A nanobody against a DUF3489 domain

The target was a DUF3489 domain-containing protein from Roseobacteraceae: MTEQQSQPLKTDHAKPRPSKLAGRTKSGELCKLLSRRSGATVAQLQSKLDWQPHTIRAAISRLRKAGVTIDLDRSGRSPRYRIVSHGADQ

The starting binder was a nanobody, numbered here sequentially along its chain: QVQLVESGGGLVQAGGSLRLSCAASGIAFLIYTFAWYRQDPGKQRALVARIAPNGRTTYDDSVKGRFTISRDNAKNTVHLQMNSLKPEDTAVYYCNATEVLTGSEYWGQGTQVTVSS

The two are predicted to dock like this:
């Protein structure tokens, strides 16, 4: 009962492994850009985030899967992604 | 810099109501799942209610029908409406924000709820 193997349980919960996403300013900037009234094109996101287009599309897909509503407006010269805010009533 | 500030706790008689608020700043609110947790003395924090960016909710069975979690994306606030309170609901309540892309968690400092019999 005194063996010190509790590290993995507490560490996994309280101190997750380091990842390249730990300093999440890029995720916050993605959200800010997508929250603008005009949204953002992939080219704008690529320029601001320094991500490849496939990384941007994968992040948008993960946001959608997690419940963030993101519209794609194709009315202009380039498609524009935009977060649509929903009020929650429960 | 992420900051979650809870308010609305206090002392209330059994059968009464409280509304907890969590004001979030320094985060991109729309990409966070929010939750309320409670902590009893000497115990680990336990989930009470969770709300996803699209407003989908889940509740612990002990609070279903009595508690309602909500989020106001325009004001960057999360609420827990606590109705039909029981002495067993006495605990410190914490707001939690979990970023959907990274799983990074942030916690408030907690607000005490005390329900007298």

The site combined two target helices with nearby loops and a strand. In the binder's CDR1, Ala28 lay against target Gly28 and Cys31, Leu30 against Ile83 and Ser85, and Ile31 against Ser27, Cys31 and Leu63. In CDR2, Pro53 met target Val68, and Asn54 shared a backbone hydrogen bond with Gly67. In CDR3, Val100 touched target Ala66, and Leu101 rested on Arg62 and Leu63. Every structure and binding outcome here was computed rather than measured.

The first design combined G55S, T57A and E99D. Binder Gly55 had grazed target Ala88, Glu99 had grazed Arg24 and Ser27, and Thr57 had no lasting contact. Predicted affinity was higher, and all three were carried forward. Asp99 hydrogen-bonded to target Ser27, perhaps because the shorter side chain placed its carboxylate better, although no substitution was isolated. The binder shifted, gaining contacts with target Ala59 and Ala66 but losing the Gly67 bond.

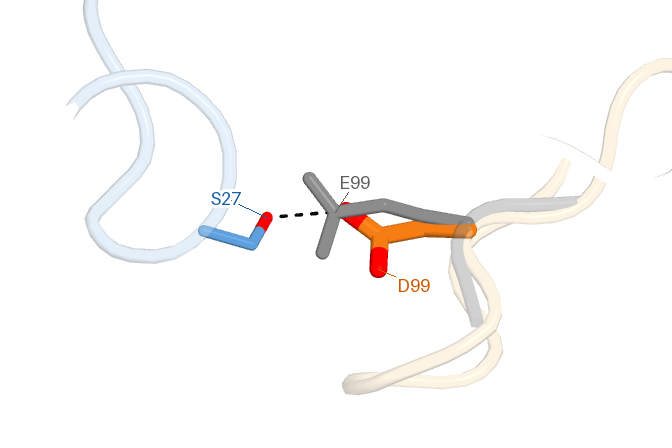
E99D is shown by target Ser27, with the old side chain gray, the new orange and the target blue. The close-ups each come from a single predicted structure, whose polar contacts are dashed; the description keeps to bonds found in a majority of the models.

Next came L30N and I31Q. Binder Leu30 by then only brushed target Val68 and Ile83, while Ile31 sat against Ser27, Cys31 and Leu63. The pair was predicted to be very harmful. No reliable pose emerged, plausibly because polar amides suited this largely nonpolar patch poorly.

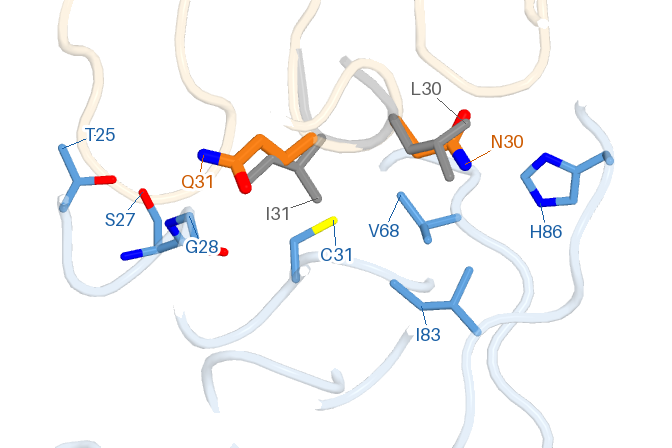
L30N and I31Q are overlaid on the earlier pose near target Cys31, Val68 and Ile83.

A28P and Y32V changed an alanine touching target Cys31 and a tyrosine without steady contact. They were expected to enhance affinity, and this became the best design so far. Pro28 lay against target Gly28 and Cys31. As the pose shifted, binder Ile31 reached Val68, Pro53 traded Ala66 for Gly67, and Asn54 regained its backbone bond. Proline may have stiffened CDR1 usefully, though Val32 could also have contributed.

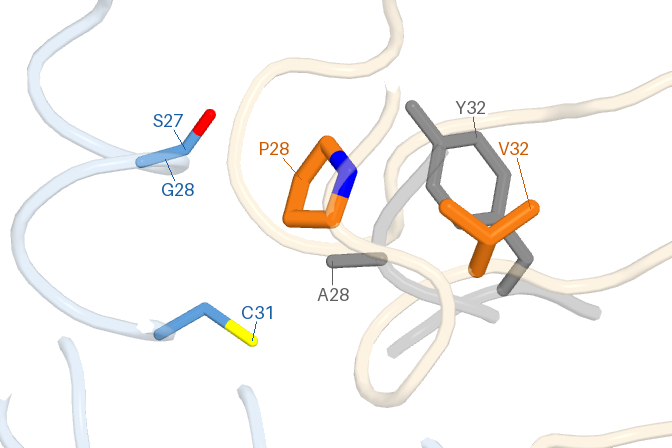
A28P and Y32V appear with target Ser27, Gly28 and Cys31.

On that background, N54V and T102S replaced the asparagine bonded to target Gly67 and a threonine skimming Ser27. Predicted affinity was much lower. Both new residues kept those contacts, but binder Ile31 left target Val68 and Pro53 left Gly67. Branched valine may have strained the turn, though such modest contact changes hardly explained the size of the loss.

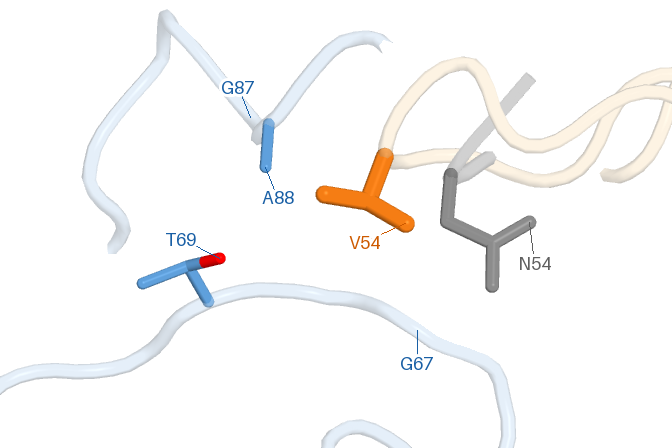
N54V appears with target Gly67 and Thr69.

Another design carried P53V, N54F and Y106R. The proline and asparagine had held the target loop at Gly67 and Val68, while Tyr106 had no steady partner. The set was computed to be strongly unfavorable, and the binder could not be placed with confidence. Proline and asparagine both suit turns, so CDR2 may have lost its shape.

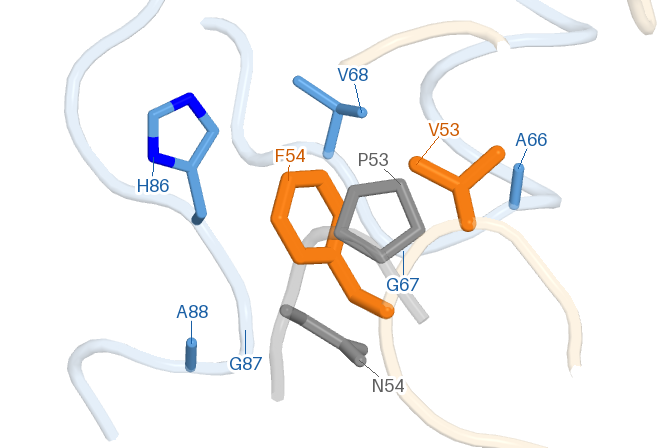
P53V and N54F are drawn with target Ala66, Gly67 and Val68.

N54G removed the side chain beside target Gly67, and L101F replaced a leucine that touched target Ser27, Ala59, Arg62 and Leu63, with a backbone hydrogen bond to Arg62. Together they were expected to reduce affinity greatly. The pose was uncertain; glycine may have loosened the turn, or the ring may have fitted the leucine's space badly.

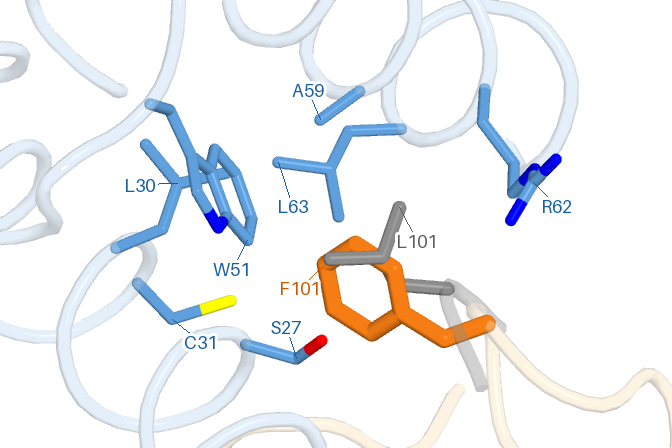
L101F is shown among target Ser27, Ala59, Arg62 and Leu63.

L101Q changed the same leucine, alongside Y106S at the noncontacting tyrosine. This design was predicted to be very harmful. Gln101 lay on target Ser27 and Cys31, away from the helix bearing Leu63. Binder Leu30 gained target Val84, but Pro28 lost its contacts and Ile31 lost Ser27. An amide probably could not replace leucine's nonpolar packing.

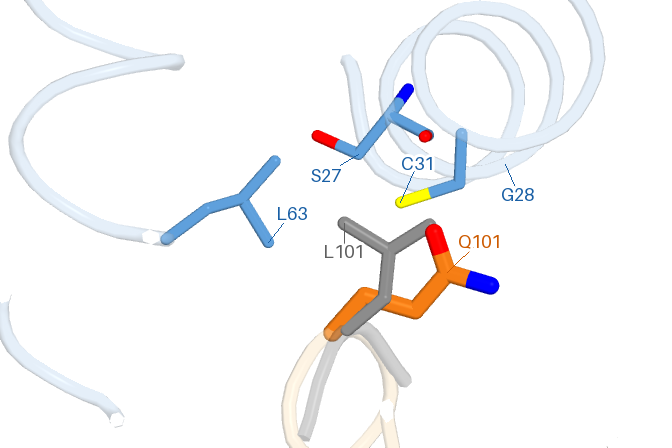
L101Q appears with target Ser27, Cys31 and Leu63.

L30E, D99R and V100I followed. Binder Leu30 had rested on target Ile83 and Ser85, Asp99 had bonded to Ser27, and Val100 had touched Ala66. Predicted affinity fell far below that of the best design so far. Glu30 kept target Ile83 and Ile100 added Leu63, but Arg99 found no partner. The shifted binder gained a bond from Arg56 to the target Lys65 backbone while Pro28 came away. Charge beside Ile83 and loss of the Ser27 bond were both plausible costs.

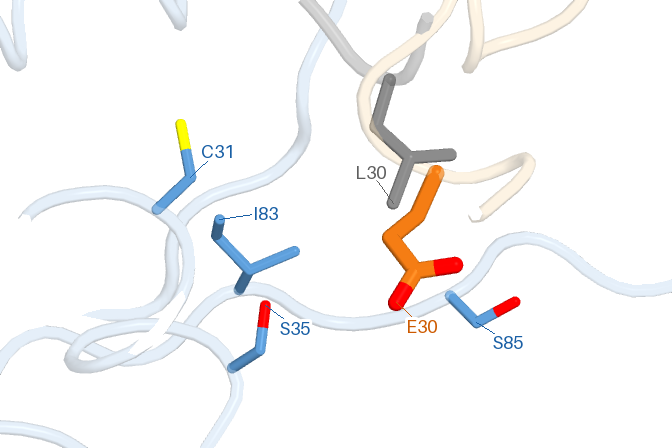
L30E is drawn with target Ile83 and Ser85.

L30I and P53L altered the residues lying on target Ile83 and Ser85 and on Gly67 and Val68, respectively. They were computed to be highly unfavorable, with no dependable pose. Both replacements were nonpolar, which suggested that shape or backbone rigidity also mattered at one or both positions.

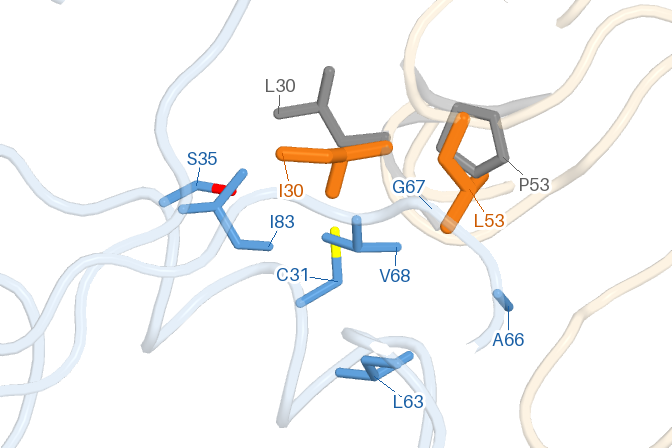
L30I and P53L are overlaid on the earlier pose near target Val68 and Ile83.

P28Q and T102Y replaced the proline on target Gly28 and Cys31 and the threonine near Ser27. A large reduction in affinity was expected. Tyr102 packed against target Arg24 and bonded to its backbone, but Gln28 only grazed Cys31 and Lys32. Binder Ile31 lost Ser27 and Leu63, and Asp99 lost its bond. The new contacts apparently came at the expense of more valuable ones.

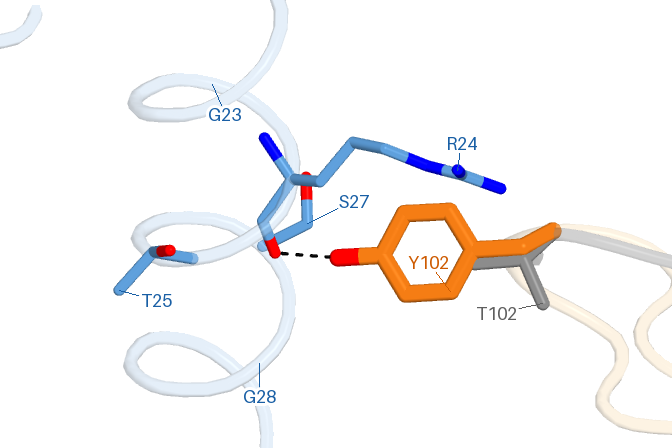
T102Y appears with target Arg24 and Ser27.

L30Y and L101Q exchanged two binder leucines, one on target Ile83 and Ser85, the other between Ser27 and the Leu63 helix. Predicted affinity was far lower. No convincing complex formed, consistent with a need for leucine at 101, though tyrosine's bulk could have shared the blame.

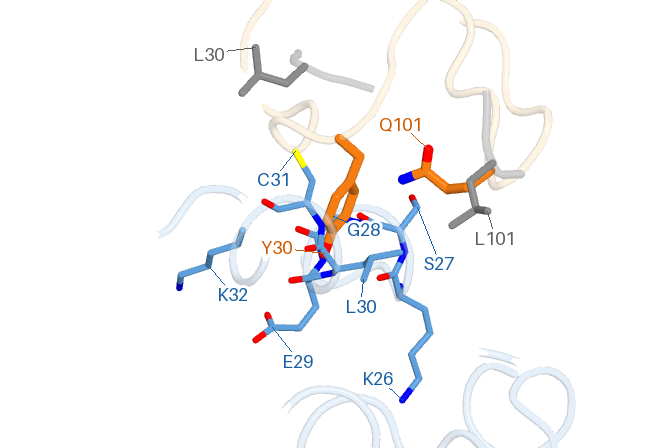
L30Y and L101Q are overlaid on the earlier pose near target Ser27 and Cys31.

P28E, D99N and V100S changed the binder's partners for target Gly28 and Cys31, for Ser27, and for Ala66. The combination was predicted to be harmful, though less severely. Glu28 kept the packing and hydrogen-bonded to target Ser27 and the Gly28 backbone. Asn99 and Ser100 made only glancing contact, and Ile31 lost Ser27. The glutamate's bonds may have partly offset those losses.

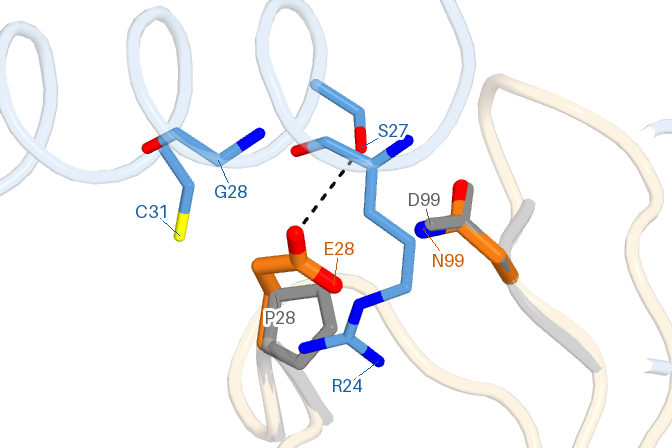
P28E and D99N are shown with target Ser27, Gly28 and Cys31.

I31T and Y106W replaced the isoleucine nestled among target Ser27, Cys31, Leu63 and Val68, and the tyrosine outside the interface. The result was computed to be very unfavorable, and no pose could be trusted. Smaller, more polar threonine probably filled that patch poorly, although an effect of tryptophan was not excluded.

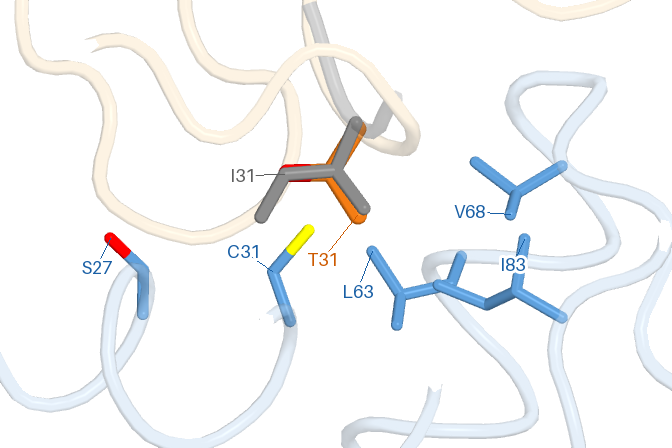
I31T is overlaid on the earlier pose among target Cys31, Leu63 and Val68.

P28S, N54S and L101Q altered all three binder loops, where they met target Cys31, Gly67 and the Leu63 helix. They were expected to reduce affinity sharply. The binder had no settled placement, perhaps because it had given up both proline's rigidity and leucine's packing.

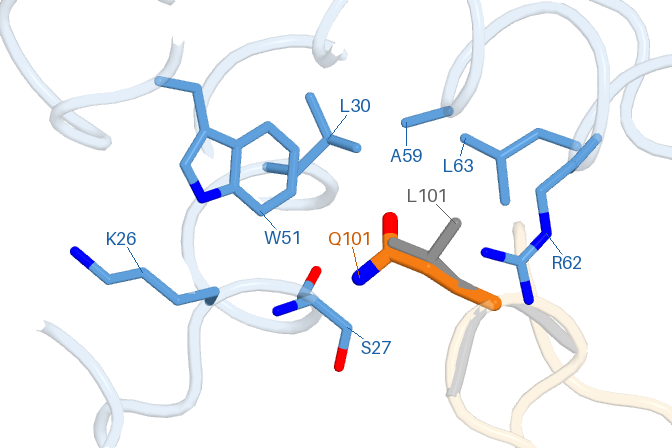
L101Q is overlaid on the earlier pose near target Ala59, Arg62 and Leu63.

Then came L30Y, D99S and Y106D, at the leucine on target Ile83 and Ser85, the aspartate bonded to Ser27, and the noncontacting tyrosine. These were predicted to be very harmful, leaving the pose unresolved. The new ring may have been too bulky, or serine too short to keep the bond.

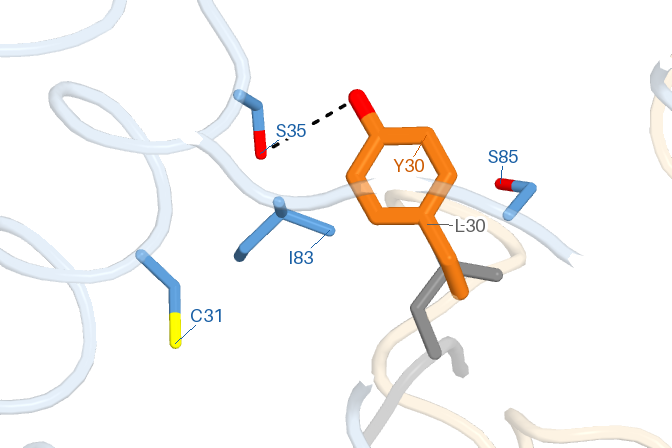
L30Y appears with target Ser35, Ile83 and Ser85.

L30F and L101F put aromatic rings in place of the binder leucines on target Ile83 and the Leu63 helix. Predicted affinity dropped steeply. Phe30 kept its partners, while Phe101 moved onto the target's Leu30, Cys31, Leu34 and Ile83, retaining Leu63. Binder Pro28 lost its contacts and Ile31 lost Ser27, so accommodating the rings seemed to displace CDR1.

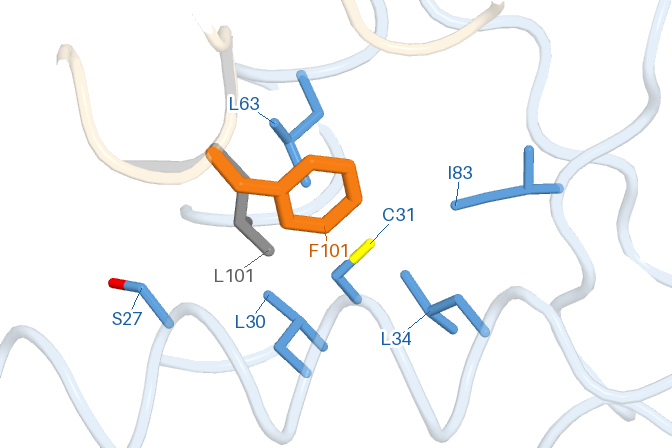
L101F is drawn among target Leu30, Cys31, Leu34, Leu63 and Ile83.

P28K and Y106F changed the proline on target Gly28 and Cys31 and removed a hydroxyl away from the interface. The pair was computed to be strongly unfavorable. Lys28 held only target Cys31, while binder Ile31 lost Ser27 and Val68, and Leu101 lost Arg62. Flexible, positive lysine near target Lys32 was the likelier cause.

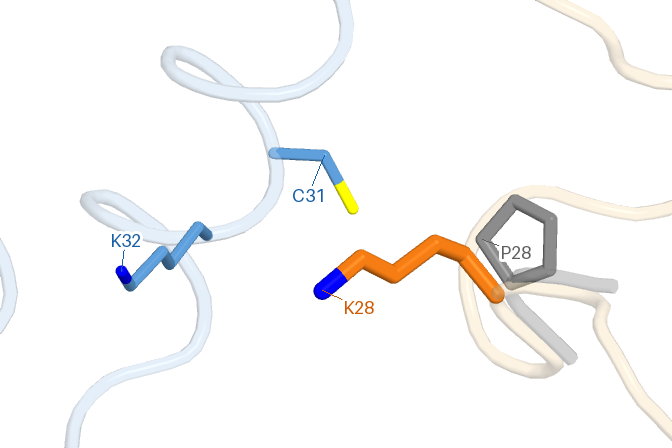
P28K appears with target Cys31 and Lys32.

T98I and S104A changed two CDR3 residues that had no steady contact with the target. They were predicted to be helpful and were kept. The pose shifted, but neither new residue gained a lasting partner, so contacts did not explain the gain. An effect on loop shape was possible.

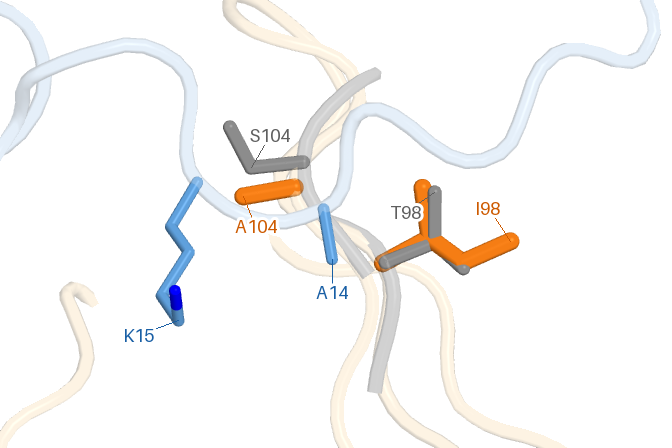
T98I and S104A are shown with target Ala14 and Lys15.

From there, P28F, I31L and N54R replaced the proline on target Gly28 and Cys31, the isoleucine reaching Leu63 and Val68, and the asparagine on Gly67. Predicted affinity was much lower than for the best design so far. No reliable pose remained; added bulk or altered branching may have spoiled a close fit.

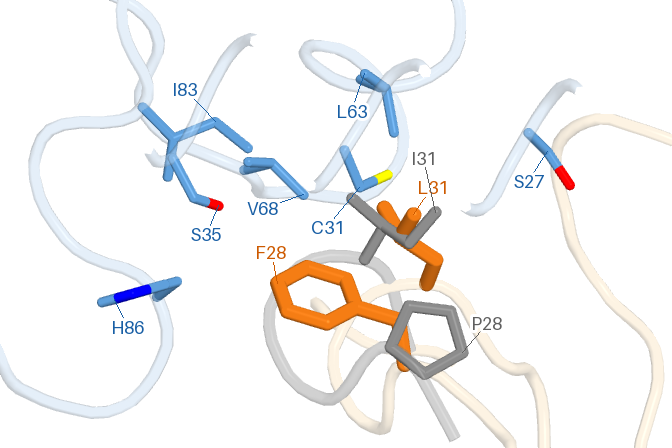
P28F and I31L are drawn with target Ser27, Cys31, Leu63 and Val68.

The best design overall carried A28P, Y32V, G55S, T57A, T98I, E99D and S104A. Its interface was modelled confidently, and its predicted affinity was far higher than at the start. Its sequence was: QVQLVESGGGLVQAGGSLRLSCAASGIPFLIVTFAWYRQDPGKQRALVARIAPNSRATYDDSVKGRFTISRDNAKNTVHLQMNSLKPEDTAVYYCNAIDVLTGAEYWGQGTQVTVSS

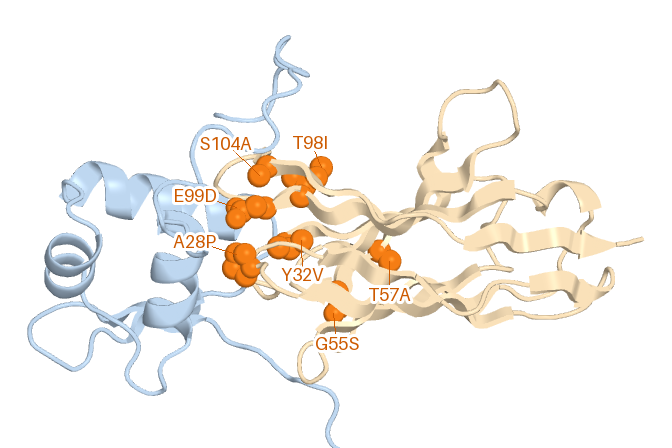
The final complex has the target in pale blue and the binder in pale orange, with substituted side chains as orange spheres.

The predictions favored medium-sized aliphatic side chains at the heart of the interface: binder Leu30 on target Ile83 and Ser85, Ile31 among Ser27, Cys31, Leu63 and Val68, Val100 on Ala66 with a backbone bond to Arg62, and Leu101 on Ser27, Ala59 and Arg62. Around these they favored a short hydrogen-bond acceptor, Asp99, for target Ser27, and residues suited to turns: Pro28 against target Gly28 and Cys31, and Pro53 and Asn54 along the Gly67 loop. Binder framework residues Asp72 and Ala74 added contacts with target Ala88 and Gly87.

Because substitutions always came in groups, these preferences remained inferences. The predictions favored avoiding polar or aromatic replacements for binder Leu30 and Leu101, and leaving Ile31, Pro53 and Asn54 alone. New contacts did not pay when CDR1 lost its hold on the target helix bearing Ser27 and Cys31, and every predicted gain came with the central nonpolar residues unchanged.